Antibody swaps against a FlgD/Vpr Ig-like domain

The target was a FlgD/Vpr Ig-like domain-containing protein from unclassified bacteria: MDVSGLSGVSTPAVRSLDLTLAPNPANPRVVISWNLPQAGHLQTDVFDLAGRRVDRLVDGYREAGPGAVAWNGKDASGRAMSSGVYLVRVESAGLSENRSVTLVR

The starting antibody Fv, numbered sequentially along each chain (H: heavy, L: light; target residues have no prefix): VH: QVQLVQSGAEVKKPGASVKLSCKASGFTITDYFISWVRQAPGQGLEWMGEINPEDDYINYAQKFQGRVTITADTSTSTAYMELSSLRSEDTAVYYCARDPIETKKEPRPKGGPYFDSWGQGTLVTVSS VL: DIQMTQSPSSLSASVGDKVTITCHASQGISKNLAWYQQKPGKAPKPLIYAASYLASGVPSRFSGGGSGADYTLTISSLQPEDFATYYCQQLFLPPYTFGQGTKVEIK

A model of the two together, with the target as the first chain:
């Protein structure tokens, strides 16, 4: 992303979404936090291990800076998901980060 | 424009219950988590619990588990907190506050987590 | 529970002074840290969220910083209206605990 000074400068900063999930394990709620380096379209999704989308939590424009959304351990229809491992994916402006969350019931 | 208006002061005896209200205006209550925080005279702030009015998710601080009940009525845009089995140490100002953590798939609310708007507080005095 | 410890508990300073308040969490909180100002008889008012971002309407003399478990609130040039008590709060893991507060007195 950025290389400053002479060619020998240390590792350049990597642009990231600073994705964090807490609590993990979730019981059943997890807060998904990000920090957008630039304003843009943001998608936050939860998938099961088979790759099926469980829910899409955020799908819209967001300003640069921090934000967060809660996942309540339910699918898009409001049905409670079983205990297990799920994948949270956050995407914006060509950046994509994934984190697992363990749901405990 | 954003307001959280709380019910008036209460005087209670030990063993009684109190139910406080927090009416929201200028925003859609289902877009925000609502928390309750108390402050005993001359003391700091103590988080009691939260509700997500969109799906009725509720989380209580363990200290209050079994004595506190937090609810919301989305048709009146009002959150409630009831504290039972009151003791003198429950004498405090009780605040409601909103957290703009997202609960919808649109670009509102923005920011979070933090408490971006607070009610004016309700004094509850517990004395014999 | 995550314990939040502020330093100092109180301080006195003159108008124009730089004031720094620290907040230590008992574990890392990934910048899920807010600062509030409270004046006597009033509800707390947000100052900083996400460790370093100014809440709406907050003067630029306020700034926040830190990471991991250690955070700071700085007032670059203290004004008479800054007499208040300041609280940090972690919003990483429930219960969302507050520091014990720092009372700032203006000489």
């Amino acid at each position: 992303m950025d290389v400053s000074g002479l060619s020998g400068v240390s590792t350049p900063a990597v642009r990231s979404l600073d994705l964090t999930l807490a609590p993990n394990p979730a019981n059943p709620r997890v807060v998904i936090s990000w920090n957008l380096p630039q304003a843009g379209h943001l998608q936050t999704d939860v998938f099961d291990l088979a790759g099926r989308r469980v829910d899409r939590l955020v799908d819209g424009y967001r300003e640069a800076g921090p934000g967060a959304v809660a996942w309540n351990g339910k699918d898009a229809s409001g049905r409670a998901m079983s205990s297990g491992v799920y994948l949270v994916r956050v995407e914006s402006a060509g950046l994509s980060e994934n984190r697992s969350v363990t749901l405990v019931r | 424009q954003v307001q959280l208006v709380q019910s008036g002061a209460e005087v209670k005896k030990p063993g009684a219950s109190v139910k406080l209200s927090c009416k929201a205006s200028g925003f859609t209550i289902t877009d925000y988590f609502i928390s309750w925080v108390r402050q005993a005279p001359g003391q700091g702030l103590e988080w009691m619990g939260e509700i997500n009015p969109e799906d009725d998710y509720i989380n209580y601080a363990q200290k209050f588990q079994g004595r506190v009940t937090i609810t919301a009525d989305t048709s009146t845009s009002t959150a409630y907190m009831e504290l039972s089995s009151l003791r003198s140490e429950d004498t405090a100002v009780y605040y409601c506050a909103r957290d703009p953590i997202e609960t919808k798939k649109e670009p509102r609310p923005k920011g979070g987590p933090y408490f971006d708007s607070w009610g004016q507080g309700t004094l509850v005095t517990v004395s014999s | 529970d995550i314990q939040m410890t502020q330093s100092p508990s109180s301080l006195s300073a003159s108008v124009g002074d730089k004031v720094t308040i620290t907040c230590h969490a008992s574990q890392g909180i990934s910048k899920n840290l807010a600062w509030y100002q409270q004046k006597p008889g009033k509800a707390p008012k947000p100052l900083i969220y996400a460790a370093s971002y100014l809440a709406s309407g907050v003067p630029s003399r306020f700034s926040g910083g830190g990471s991991g478990a250690d955070y700071t609130l700085t007032i670059s040039s203290l004004q008479p209206e800054d007499f208040a008590t300041y609280y940090c709060q972690q919003l990483f893991l429930p219960p969302y605990t507050f520091g014990q507060g720092t009372k700032v007195e203006i000489k």

All structures and binding effects here came from computation, not measurement.

The first design swapped G to A at position H:111 and F to Y at position L:92. The glycine, in CDR-H3, grazed P66, G67 and A68, while the phenylalanine rested on A22. The pair was predicted to be deleterious. The tyrosine kept A22, but the alanine made no steady contact, and H:E102 and H:K110 lost packing, suggesting a disturbed loop. The parent stayed.

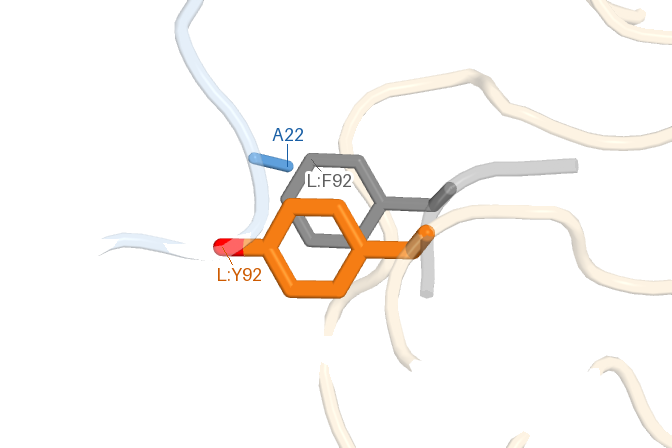
F to Y at position L:92 beside A22, with the old side chain gray, the new one orange and target residues blue. The close-ups each come from a single predicted structure, whose polar contacts are dashed; a bond that most other predictions lack is treated as absent in the text.

Next came G to H at position H:112, where the glycine brushed G67 and A68. The prediction was strongly deleterious. No reliable binding pose emerged, perhaps because a ring could not fit so near the target strand.

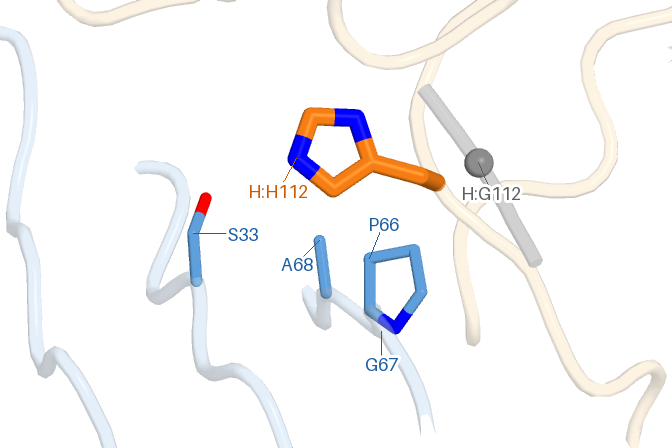
G to H at position H:112, with S33, P66, G67 and A68.

In CDR-H2, a swap of Y to I at position H:57 replaced a ring that lay against R29. It was predicted to be beneficial, and this design became the parent. The isoleucine met N72 instead, while H:K110 lost E63. A compact, branched side chain may have fitted better between these target loops.

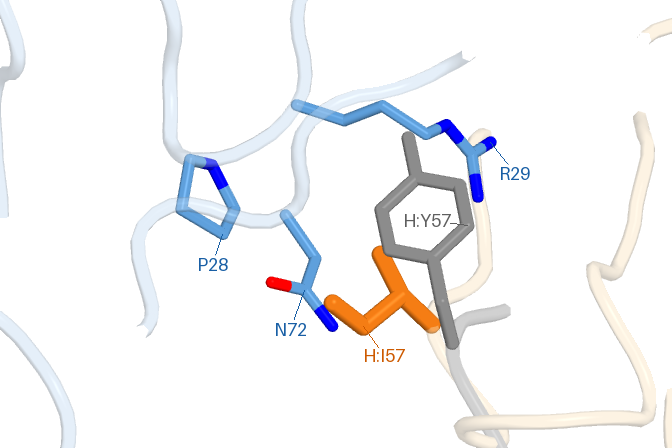
Y to I at position H:57, with P28, R29 and N72.

The following design combined F to Y at position H:33, G to M at position H:111 and L to G at position L:93. The phenylalanine had leaned on R29 and A70, the glycine had skimmed P66 and G67, and the leucine had covered P23. Together the swaps were predicted to be strongly deleterious. The antibody shifted: H:Y33 kept only R29, H:G111's replacement grazed A68, and L:G93 hardly reached P23. R29 traded its salt bridge with H:E50 for one with H:D99. No single swap could be blamed.

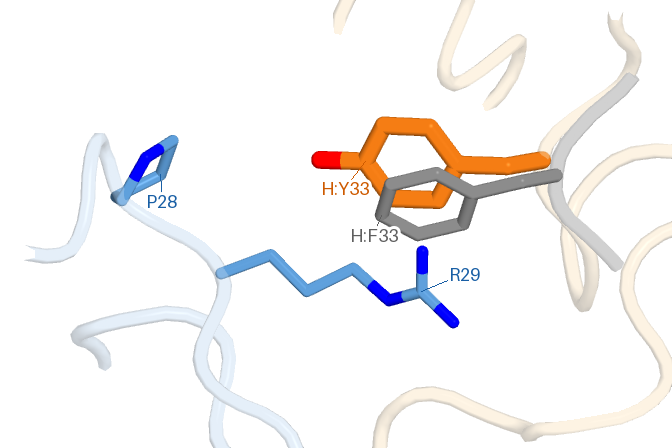
F to Y at position H:33 near P28 and R29, with the old binder overlaid on the new pose.

I to M at position H:101 was paired with Y to W at position L:53. The isoleucine touched V31, A68 and V69; the tyrosine lay over G65 and P66 and hydrogen-bonded to N35. This combination came out neutral in the prediction, so the parent was kept. Methionine retained V31 and A68, and tryptophan kept the packing without the hydrogen bond. New CDR-H3 contacts with D55, R62 and E63 may have offset the losses.

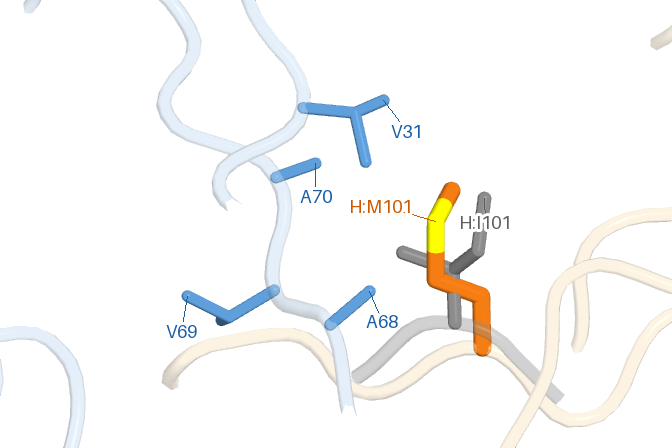
I to M at position H:101, with V31, A68, V69 and A70.

Another design swapped F to Q at position H:33, removing the ring against R29 and A70, and R to W at position H:108, removing an arginine that pressed against the like-charged R62. The predicted effect was strongly deleterious. Glutamine hydrogen-bonded to R29 but lost A70, and tryptophan found no steady partner. Any relief of charge repulsion was apparently outweighed by lost packing.

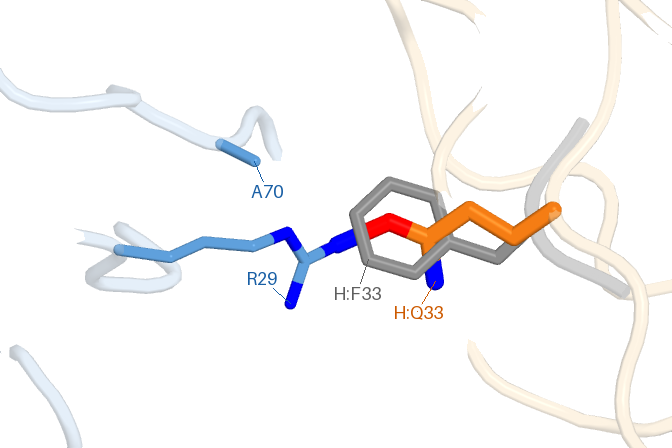
F to Q at position H:33, with R29 and A70.

F to Y at position H:33 was then tried alone, adding a hydroxyl to the ring beside R29 and A70. It was predicted to be strongly deleterious. Tyrosine kept both partners and L:P94 gained P23, so the contacts did not explain the drop.

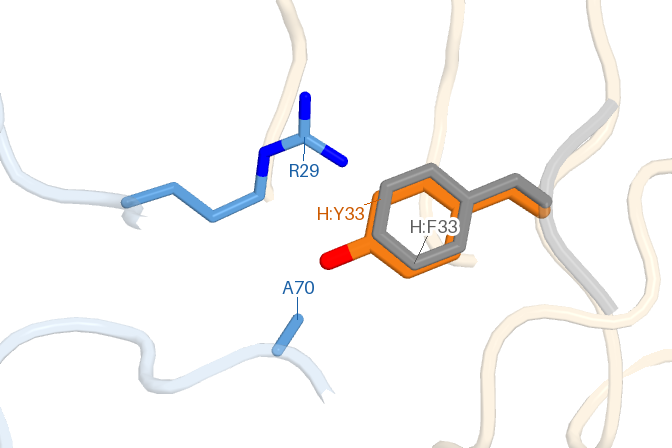
F to Y at position H:33, with R29 and A70.

E to Q at position H:102 came with Y to F at position L:49. The glutamate formed a salt bridge with R62, touched W34, A68 and V69, and made backbone hydrogen bonds with A68 and A70; the tyrosine rested on P66. Modelling rated the pair strongly deleterious. Phenylalanine kept P66. Glutamine preserved the backbone pairing but offered R62 only a hydrogen bond and lost packing with W34 and A68, making the missing charge the likelier cause.

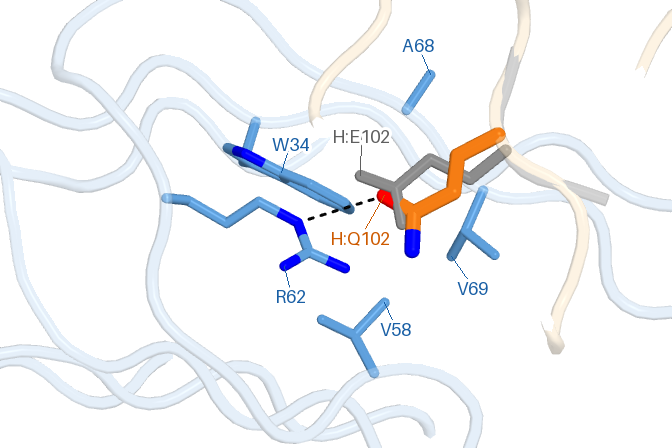
E to Q at position H:102, with W34, V58, R62, A68 and V69.

A single swap, E to V at position H:102, replaced the same partner of R62. This was predicted to be strongly deleterious. Only the backbone bond to A70 survived, and H:R108 lost R62, as it had with glutamine. The acid probably both anchored the loop and eased the repulsion between the arginines.

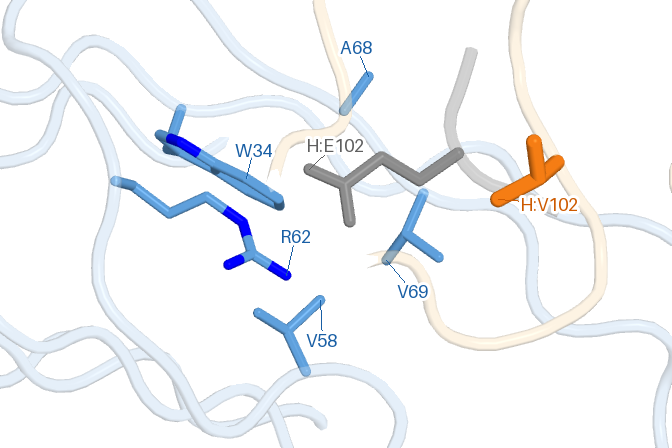
E to V at position H:102, with W34, V58, R62, A68 and V69.

The next design joined F to Y at position H:33, P to T at position H:53 and R to L at position H:108. The phenylalanine contacted R29 and A70, the proline had no steady partner, and the arginine crowded R62. The set was predicted to be beneficial and became the parent. Tyrosine kept the ring's contacts, threonine stayed off the target, and leucine just brushed R62. Nearby, H:D56 gained a salt bridge with K74. Since the tyrosine had fared badly alone, the gain plausibly came from reshaping CDR-H2, removing a repulsive charge, or both.

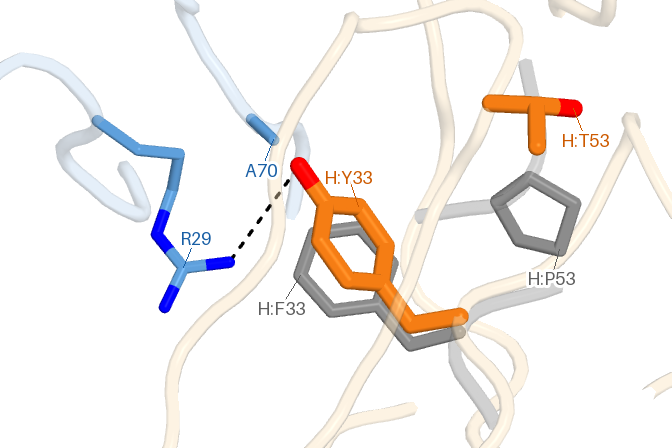
F to Y at position H:33 and P to T at position H:53, with R29 and A70.

I to Y at position H:57 restored the original residue where isoleucine now touched P28, R29 and N72. The reversal was predicted to be neutral, and isoleucine stayed. Tyrosine hydrogen-bonded to R29 but gave up P28 and N72, while H:I101 gained V69 and A70. Isoleucine's earlier advantage seemed to depend on its surroundings.

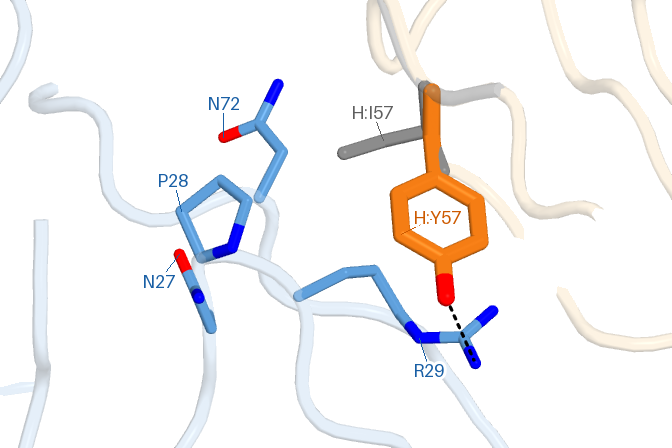
I to Y at position H:57, with N27, P28, R29 and N72.

P to Q at position H:107, G to W at position H:111 and Y to S at position L:53 were made together. The proline had a backbone hydrogen bond with R62, the glycine grazed P66, and the tyrosine engaged N35, G65 and P66. The outcome was predicted to be strongly deleterious, with no dependable pose. Crowding by tryptophan, a looser loop or the lost tyrosine ring could each have contributed.

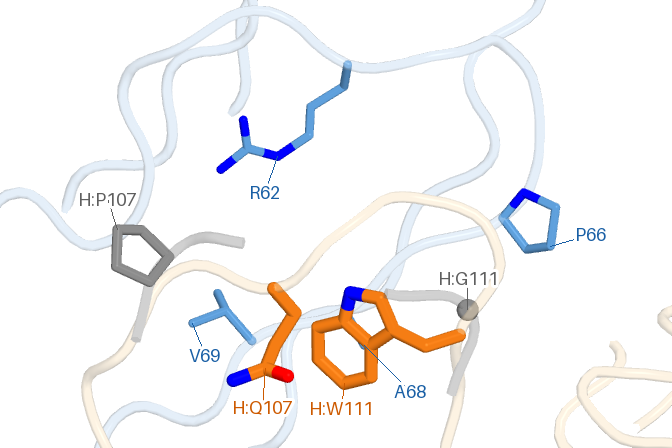
G to W at position H:111 and P to Q at position H:107, with R62, P66, A68 and V69.

Then came K to I at position H:104 with P to A at position L:94. The lysine formed a salt bridge with the target's D55 and hydrogen-bonded to the A76 backbone; the proline lightly touched P23 and R29. A strongly deleterious effect was predicted. Isoleucine settled against L57, W71 and N72, and alanine lost touch with the target. The new packing probably could not repay the lost charge pair, though neither swap was tested alone.

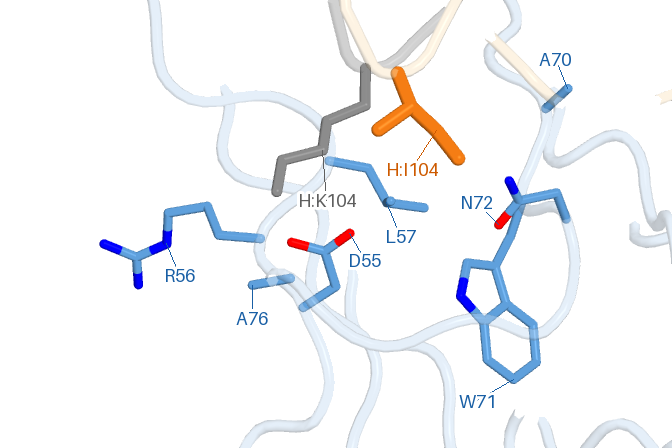
K to I at position H:104, with the target's D55, R56, L57, A70, W71, N72 and A76.

Within CDR-H3, G to S at position H:111 accompanied P to L at position H:113. The glycine had only skimmed P66, and the proline S33 and A68. The pair was predicted to be beneficial and was carried forward. Serine hydrogen-bonded to the A68 backbone, leucine nestled against V31 and A68, and H:L108 and H:P109 gained backbone bonds to R62 and E63. A small polar group and a longer hydrophobic one seemed to seat the loop better, though their shares were unknown.

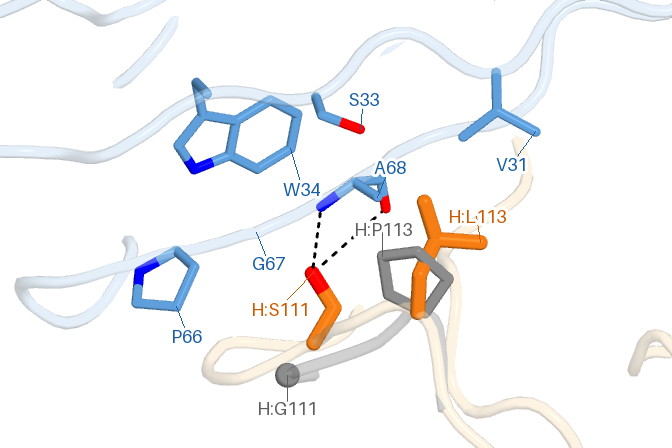
G to S at position H:111 and P to L at position H:113, with V31, S33, W34, P66, G67 and A68.

A further design swapped N to D at position H:59, Y to R at position L:53 and F to I at position L:92. The asparagine brushed N27 and R29, the tyrosine engaged N35 and P66, and the phenylalanine covered T20 and A22. These were predicted to be strongly deleterious. Aspartate found no steady partner, arginine kept only P66, and isoleucine merely grazed A22 and P23. Losing both rings may have loosened the light chain's hold, and heavy-chain contacts with N72 and D55 also disappeared.

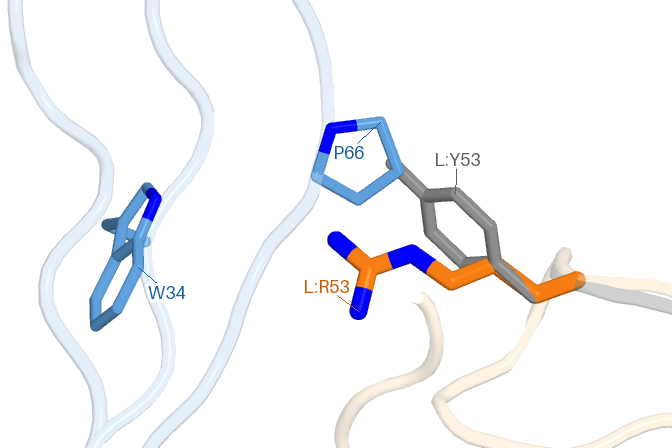
Y to R at position L:53 near W34 and P66, with the old binder overlaid on the new pose.

The best design carried H:Y33, H:T53, H:I57, H:L108, H:S111 and H:L113. It had a confidently modelled interface and was predicted to be far better than the start: VH: QVQLVQSGAEVKKPGASVKLSCKASGFTITDYYISWVRQAPGQGLEWMGEINTEDDIINYAQKFQGRVTITADTSTSTAYMELSSLRSEDTAVYYCARDPIETKKEPLPKSGLYFDSWGQGTLVTVSS VL: DIQMTQSPSSLSASVGDKVTITCHASQGISKNLAWYQQKPGKAPKPLIYAASYLASGVPSRFSGGGSGADYTLTISSLQPEDFATYYCQQLFLPPYTFGQGTKVEIK

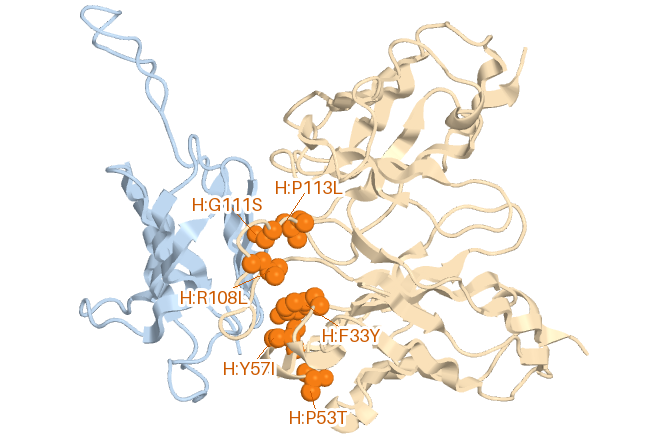
The final complex, with the target pale blue, the binder pale orange and changed side chains as orange spheres.

The predictions favored a CDR-H3 that paired with the target backbone at A68 and A70 and supplied complementary charges: glutamate at H:102 for R62, and probably lysine at H:104 for D55. The best design also had an uncharged H:108, a small hydrogen-bonding H:111, glycine at H:112 and hydrophobic residues at H:101 and H:113 against A68. It held R29 with a ring at H:33, isoleucine at H:57 and the acid H:E50, and met K74 with H:D56. Light-chain rings at L:49, L:53 and L:92 covered P66 and A22, with L:L93 over P23.

The predictions disfavored removing the acid at H:102, placing histidine at H:112, or adding the H:33 hydroxyl on its own. Bulk at H:111 and nonaromatic residues at L:53 or L:92 also looked best avoided, although those swaps were only seen in combination.